# Mutating a minibinder against an SMP-30/Gluconolaconase/LRE-like protein

Our target was a protein of the SMP-30/Gluconolaconase/LRE-like region superfamily.

Target sequence: MKTITELARLSAPADMPQSLAWDGETLWMGSLATKRIYQLDTKKWTVLTETEAPGHPFGMVSIGEELRVLCGETSEDNRYIRRLIPGHGFDTIFKLQCPDDTGSQLGYDGATLNVSQWYNQKVLAITEDGEVLKSYDCPRGICGQVIVDGQIYLANTADEDTNDYYLGRIDPTTGQYEDLAKIPFPARALAHDGTHFWTNHRAAGETIRFSL

Starting binder sequence: SDELRARLFMTKFWNKKIARLRNEITDAAADDDDDDDGDDAERRRRELEREFNEANGRRKEEQAELLAEVERRAAAGDSDPELEAEALLLLQH

Backbone model:
Amino acid sequence: MKTITELARLSAPADMPQSLAWDGETLWMGSLATKRIYQLDTKKWTVLTETEAPGHPFGMVSIGEELRVLCGETSEDNRYIRRLIPGHGFDTIFKLQCPDDTGSQLGYDGATLNVSQWYNQKVLAITEDGEVLKSYDCPRGICGQVIVDGQIYLANTADEDTNDYYLGRIDPTTGQYEDLAKIPFPARALAHDGTHFWTNHRAAGETIRFSL
Amino acid sequence: SDELRARLFMTKFWNKKIARLRNEITDAAADDDDDDDGDDAERRRRELEREFNEANGRRKEEQAELLAEVERRAAAGDSDPELEAEALLLLQH
Repeated sequence: MKTITELARLSAPADMPQSLAWDGETLWMGSLATKRIYQLDTKKWTVLTETEAPGHPFGMVSIGEELRVLCGETSEDNRYIRRLIPGHGFDTIFKLQCPDDTGSQLGYDGATLNVSQWYNQKVLAITEDGEVLKSYDCPRGICGQVIVDGQIYLANTADEDTNDYYLGRIDPTTGQYEDLAKIPFPARALAHDGTHFWTNHRAAGETIRFSL
Repeated sequence: SDELRARLFMTKFWNKKIARLRNEITDAAADDDDDDDGDDAERRRRELEREFNEANGRRKEEQAELLAEVERRAAAGDSDPELEAEALLLLQH
């Protein structure tokens, strides 16, 4: 199994970079250390805007002109999906409890929202009301998700305390998982800018652009 | 702080146990076609799944107590930034 090809390794704008989403022009990133969401210009690597999240921003995905942010809220770390509207901030109307009170990362295929679960090793396709439409199995705990051309890409690991992470893919029409490459560091999140993948080396405070 | 450190230790313990149990369940499913007795393999897998569900319940409880202790210390003016950062690392799946 080949290893990913690192194309750039950049200092994150905050400690503990976690969630990532590509909106078609910019990269959005959530920090667990600051509870803030940062919008980044990837050409200059500068922060364009930032806003405070209602909880720890574990996962993120872009839907239309909005963002969905998977936040850990309360002392029980209950997981909710919140809506961020650029220029306005987080609204109070959209708040969706994650199935099974857990969720790691978000994906969107242009029609359906996906929530990944590290502990249960699943990806759930859900409605806006949180009803589970379909479930997909991953061989390891899921710590990154992005959907590219209808395929579900997953960063995943059997042991979060190691450098043994994997990039894999699920074909949603068959439900079959395939390992694609090794990720030789503790990765968090996945995004795809139309050409390349992005992830974080969270413990190092770094954001990495890579290819297969 | 003895309480915060104890909560960190217990949360780490349950996180590790959950990861191990999930891997054992995956390995049991992969080995099912090598066994001559599918009933024994299925029984083992169900027992592992019960053990996983119990351990995950304990993990959630311990994590909640960890966060509650972090909040209590912050409210009391007794924050420890290094231990709080470590606690955040444990909440990250």

Every structure and binding outcome here came from computational prediction, and none was measured.

## 1. Glu71Leu

Let's begin in the binder's second helix, where Glu71Leu decreased predicted affinity. The glutamate had only grazed target Ser75, yet with leucine the binder could not be placed reliably. So faint a contact hardly explained the loss, though this position may have needed a polar side chain.

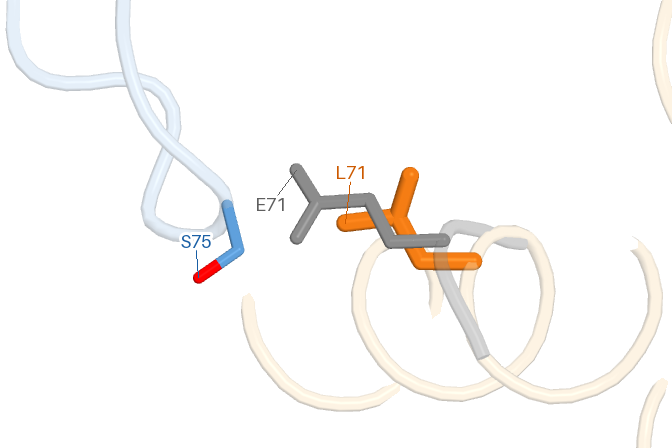
Glu71Leu beside target Ser75, with the old side chain in gray, the new one in orange and the target in blue. Each close-up shows one of several predicted models, with close polar atoms joined by dashes; only those that persist from model to model count as bonds in the text.

## 2. Thr26Met

With Thr26Met, in the first helix, predicted affinity decreased. Threonine had sat at the edge of target Gln121 and Pro139, and the variant had no dependable binding mode. Perhaps there was too little room for the longer methionine.

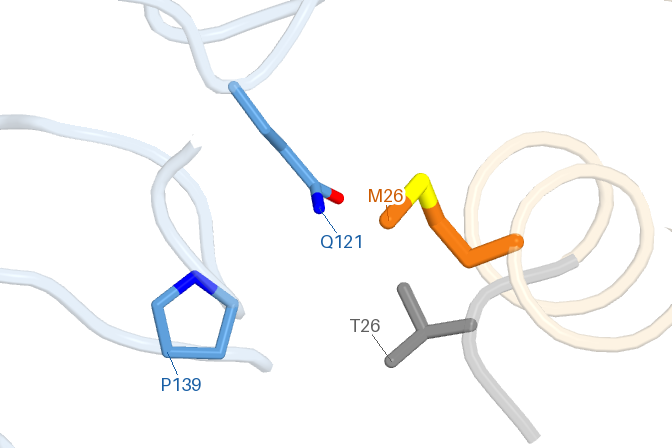
Thr26Met with target Gln121 and Pro139.

## 3. Leu67Tyr

Leu67Tyr, in the second helix, left predicted affinity about the same. Tyrosine rested against target Ser75 as leucine had. Binder Gln92 gained a hydrogen bond to target Arg188, without evident benefit, and the starting design remained the parent sequence.

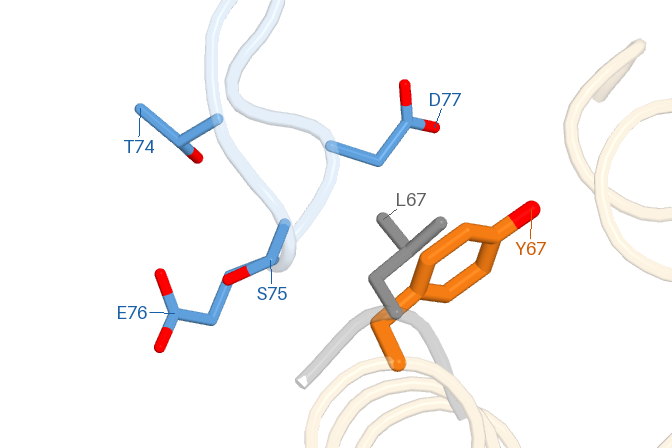
Leu67Tyr alongside target Thr74, Ser75, Glu76 and Asp77.

## 4. Arg59Ala

Now consider Arg59Ala, in the same helix, which decreased predicted affinity. Arginine had both lain against target Tyr119 and hydrogen-bonded to it. Alanine has neither the reach nor the polar tip for that, which may be why no convincing complex emerged.

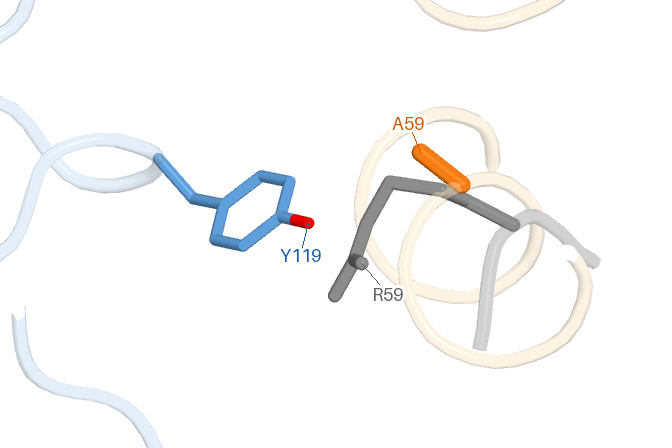
Arg59Ala next to target Tyr119.

## 5. Ala68Leu

Predicted affinity held steady with Ala68Leu, also in the second helix. The larger side chain turned a glancing contact with target Ser75 into real packing, but a small polar serine presumably offered little hydrophobic surface to bury. The mutation was not kept.

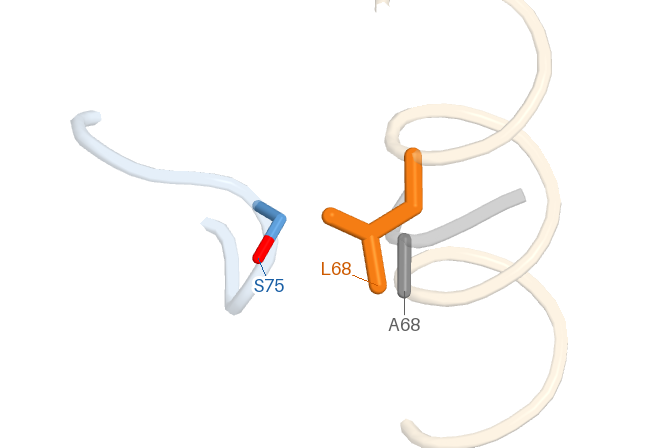
Ala68Leu near target Ser75.

## 6. Leu89Glu

In the third helix, Leu89Glu increased predicted affinity. Leucine had leaned on target Met16, whereas glutamate engaged target Arg202 through a salt bridge and a backbone hydrogen bond. Pairing with that positive charge was apparently worth more than the hydrophobic contact. This variant became the parent sequence.

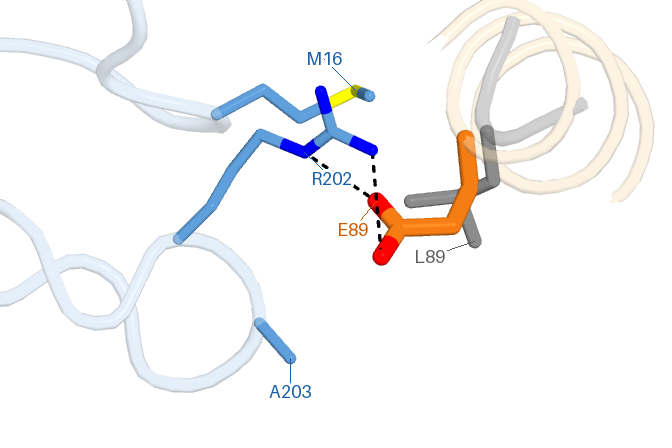
Leu89Glu with target Met16, Arg202 and Ala203.

## 7. Leu88Glu

What about the same substitution next door? Leu88Glu decreased predicted affinity sharply. Leucine had nestled against target Met16 and His56, and with glutamate the binder's placement became uncertain. The likely cost was putting a charge where a greasy side chain had been shielded from water. Adjacent positions, in other words, called for quite different chemistry.

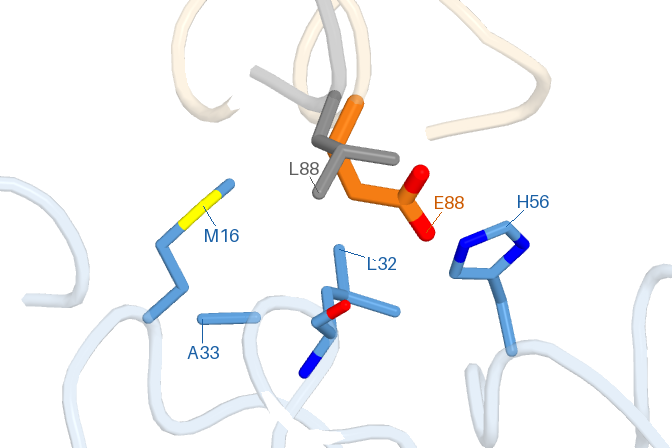
Leu88Glu, overlaid on the parent sequence's pose, with target Met16, Leu32, Ala33 and His56.

## 8. Ala85Arg

Ala85Arg, a turn earlier in the third helix, brought an increase in predicted affinity. Alanine had scarcely reached target Met16. Arginine lay against it and formed a salt bridge with target Asp15, a natural use of a long aliphatic stem ending in a positive charge.

Elsewhere, binder Gln92 gained a backbone hydrogen bond to target Arg79, while binder Arg59 lost its hydrogen bond to target Tyr119. Arg85 joined Glu89 in the parent sequence.

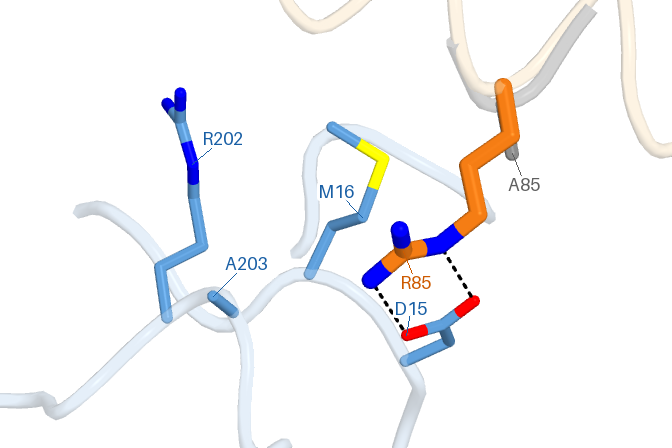
Ala85Arg with target Asp15, Met16, Arg202 and Ala203.

## 9. Arg85Glu

When Arg85Glu reversed that charge, predicted affinity decreased. The salt bridge to target Asp15 disappeared, and only a trace of contact with target Met16 survived. Binder Gln92 also lost packing with target Arg79 and a hydrogen bond to target Thr102. Hydrogen bonds from binder Arg59 and Glu89 returned, but evidently did not make up for the arginine.

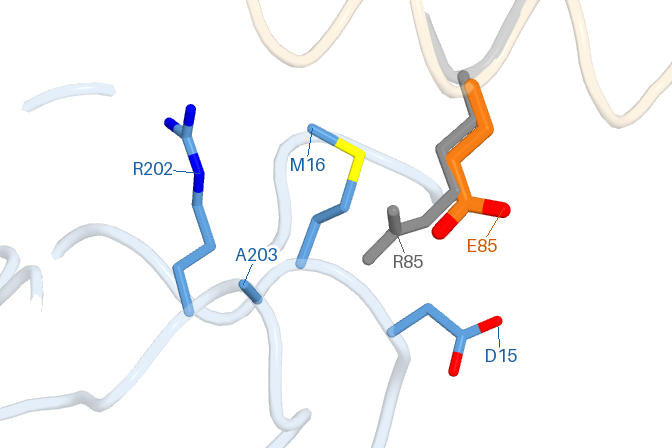
Arg85Glu beside target Asp15, Met16, Arg202 and Ala203.

## 10. Leu67His

Back in the second helix, Leu67His made no appreciable difference to predicted affinity. Histidine preserved the contact with target Ser75. Binder Leu91 settled against target Asp77 while binder Arg59 came away from target Tyr119, possibly an even trade. The parent sequence kept its leucine.

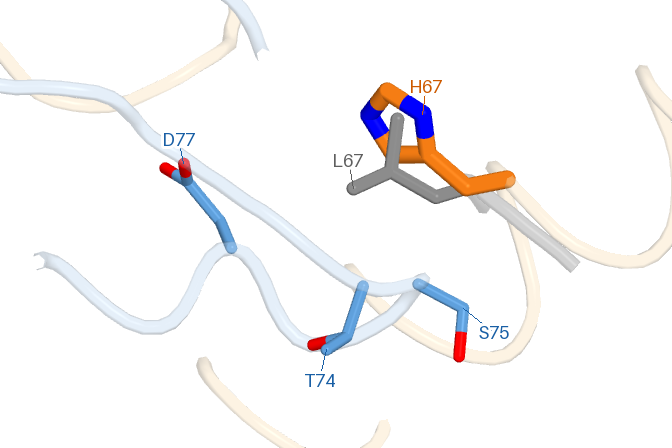
Leu67His with target Thr74, Ser75 and Asp77.

## 11. Arg85Ser

Arg85Ser, in the third helix, decreased predicted affinity. Serine made no salt bridge with target Asp15 and merely brushed target Met16. Binder Leu88 also let go of target His56, and binder Gln92 of target Arg79, although hydrogen bonds formed elsewhere.

Notice that alanine, glutamate and serine all fell short of arginine. Simply avoiding a negative charge was therefore insufficient, and the position seemed to reward reach combined with a positive charge.

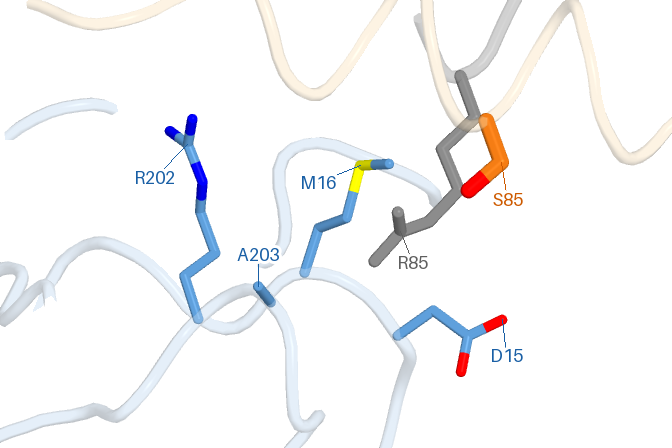
Arg85Ser near target Asp15, Met16, Arg202 and Ala203.

## 12. Glu71Asp

With Glu71Asp, in the second helix, predicted affinity was essentially unchanged. The shorter acid gave up the marginal contact with target Ser75 and found no lasting partner. Set beside the leucine result, this suggested that charge or polarity mattered more here than touching the target. Glu71 stayed.

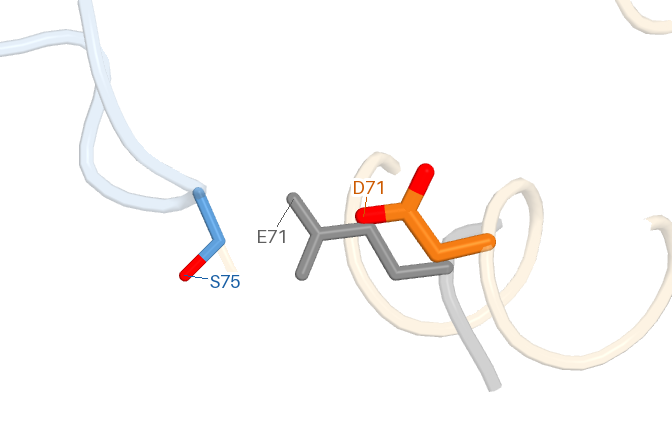
Glu71Asp next to target Ser75.

## 13. Gln63Tyr

Gln63Tyr, in the same helix, led to a decrease in predicted affinity. Glutamine had both packed and hydrogen-bonded with target Asp77, and tyrosine retained only the packing. Binder Gln92 also lost its packing with target Arg79 and its hydrogen bond to target Thr102. A more hydrophobic side chain may have been a poor match for these polar surroundings.

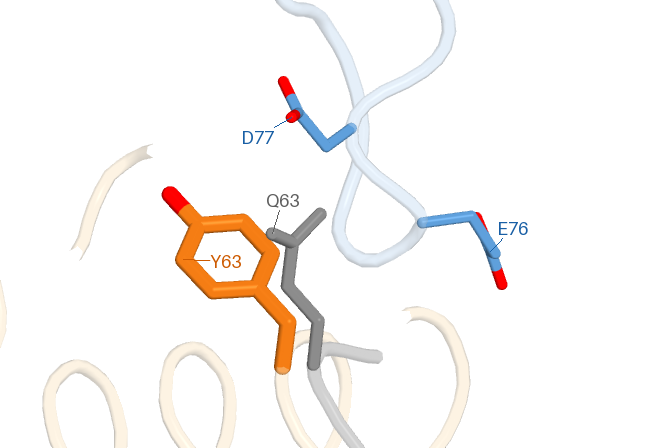
Gln63Tyr with target Glu76 and Asp77.

## 14. Gln92Asp

Turning to the binder's C-terminal loop, Gln92Asp increased predicted affinity. The residue's own contacts did not show why: like glutamine, aspartate made a backbone hydrogen bond to target Arg79, sat against target Arg79 and Tyr119, and hydrogen-bonded to target Thr102. One plausible reading is that a negative charge suited the nearby arginine.

Meanwhile, binder Asn15 gained a hydrogen bond to target Tyr119, and binder Leu91 left target His56. Asp92 was carried into the parent sequence.

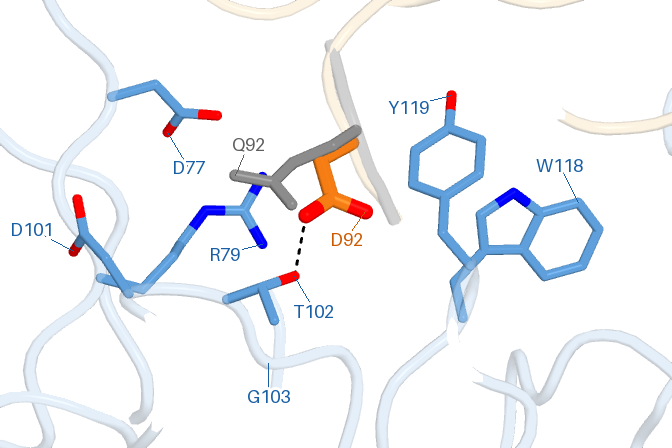
Gln92Asp among target Asp77, Arg79, Thr102, Trp118 and Tyr119.

## 15. Leu67Tyr

Leu67Tyr came up again in the second helix, and on this parent sequence it decreased predicted affinity. Where leucine had met target Ser75, tyrosine also reached target Thr74 and His56, hydrogen-bonding to the histidine.

New hydrogen bonds appeared from binder Gln63, Leu91 and Asp92, but binder Asn15 and Thr26 lost theirs to target Tyr119 and Gln121, respectively, and binder Phe52 parted from that tyrosine. The bulky ring may have shifted the binder at the first helix's expense. A mutation tolerated in one background had become costly in another, despite richer local contacts.

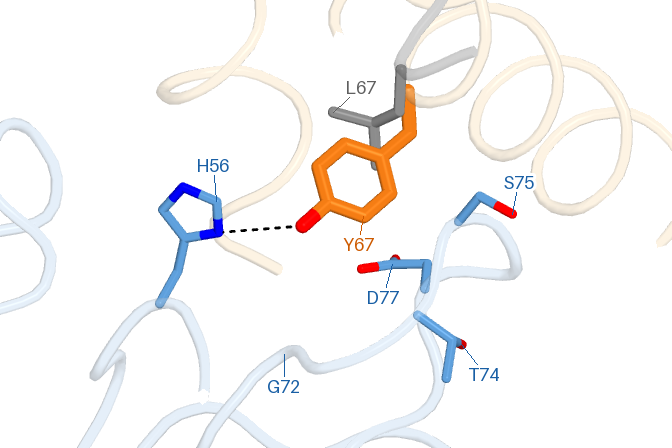
Leu67Tyr with target His56, Gly72, Thr74, Ser75 and Asp77.

## 16. Ile18Ser

With Ile18Ser, in the first helix, predicted affinity increased. Serine lay against target Tyr119 just as isoleucine had, so look farther along the helix. Binder Ala19 now met target Trp118, binder Asn23 hydrogen-bonded to target Gln121, and binder Thr26 rested on target Pro139.

The smaller side chain probably let this helix sit closer. That seemed to outweigh the lost packing of binder Phe52 and Leu91, and the lost hydrogen bond from binder Gln63 to target Asp77. Ser18 entered the parent sequence.

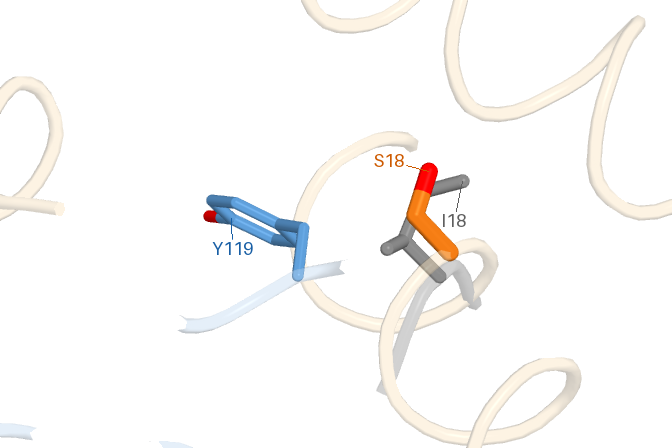
Ile18Ser beside target Tyr119.

## 17. Gln63Met

Gln63Met, in the second helix, decreased predicted affinity. By now glutamine only skimmed target Tyr119, and methionine made no persistent contact, so local interactions explained little. Packing shifted along the second helix, while binder Asp92 lost contact with target Phe58 and binder His93 lost its backbone hydrogen bond to target Thr102. As with tyrosine at this position, a less polar residue may have indirectly unsettled the binder's tail.

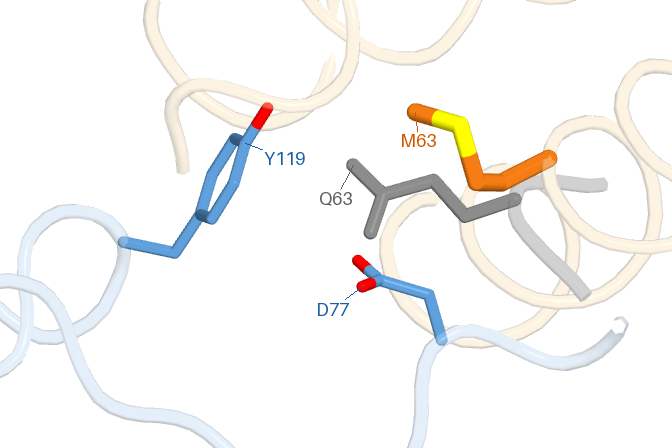
Gln63Met with target Asp77 and Tyr119.

## 18. Ala19Phe

Ala19Phe, in the first helix, left predicted affinity roughly where it was. Phenylalanine kept alanine's contact with target Trp118 and extended to target Tyr119, Gly141 and Ala158. However, binder Lys16 lost its salt bridge to target Asp159, and binder His93 drew away from target Tyr119. The gains and losses may have cancelled, and the mutation was not retained.

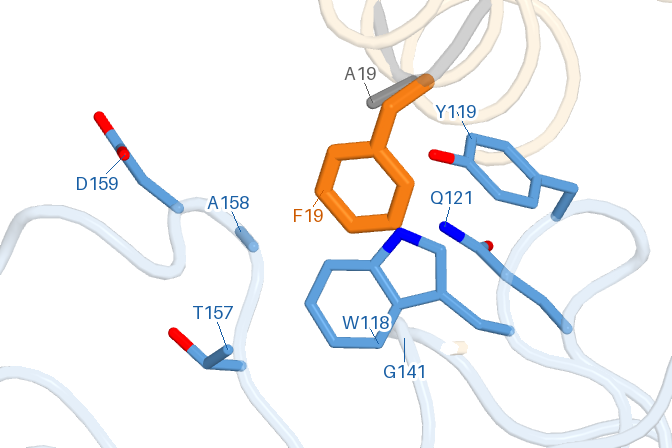
Ala19Phe among target Trp118, Tyr119, Gly141, Ala158 and Asp159.

## What the predictions favored

The best design overall carried Ile18Ser+Ala85Arg+Leu89Glu+Gln92Asp. Its predicted affinity was far higher than the starting binder's, and its interface was modelled with confidence.

Final binder sequence: SDELRARLFMTKFWNKKSARLRNEITDAAADDDDDDDGDDAERRRRELEREFNEANGRRKEEQAELLAEVERRAAAGDSDPELEREALELLDH

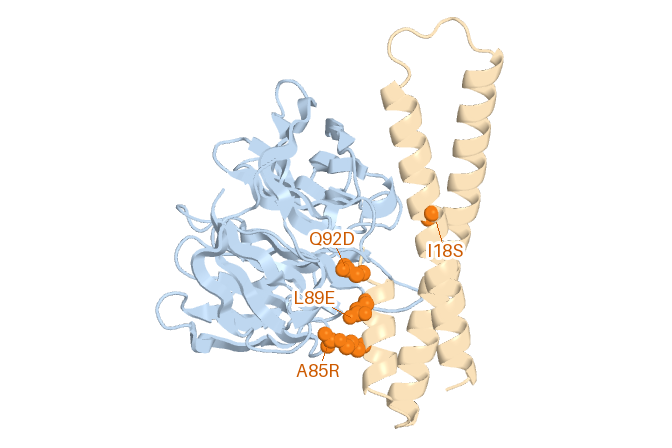
The whole final complex, with the target in pale blue, the binder in pale orange and the side chains that differ from the start as orange spheres.

So what did this target want? On the binder's third helix, the predictions favored a hydrophobic Leu88 against target Met16, Leu32 and His56, with a long, positive Arg85 reaching target Asp15. They favored acids at binder positions 89 and 92. In the final model it was Asp92 that formed salt bridges with target Arg188 and Arg202, while Glu89 no longer showed its earlier pairing. Next to Asp92, binder His93 lay against target Trp118 and Tyr119 and hydrogen-bonded to target Glu160.

Around that aromatic pair, the predictions favored a small residue at binder position 18 and a long, polar Arg59, and gave no reward for extra bulk at position 19. Binder Asn15, Arg22, Asn23 and Thr26 supplied hydrogen bonds, and binder Lys16 paired with target Asp159 and Asp161, although of these only Thr26 was varied.

The changes to avoid in the binder, by these predictions, were an acid at position 88 above all, then the loss of arginine at 59 or 85, and more hydrophobic replacements at 26, 63 or 71. Larger side chains at 67 and 68, facing the target's polar Ser75 loop, brought no gain in predicted affinity even when they added contacts.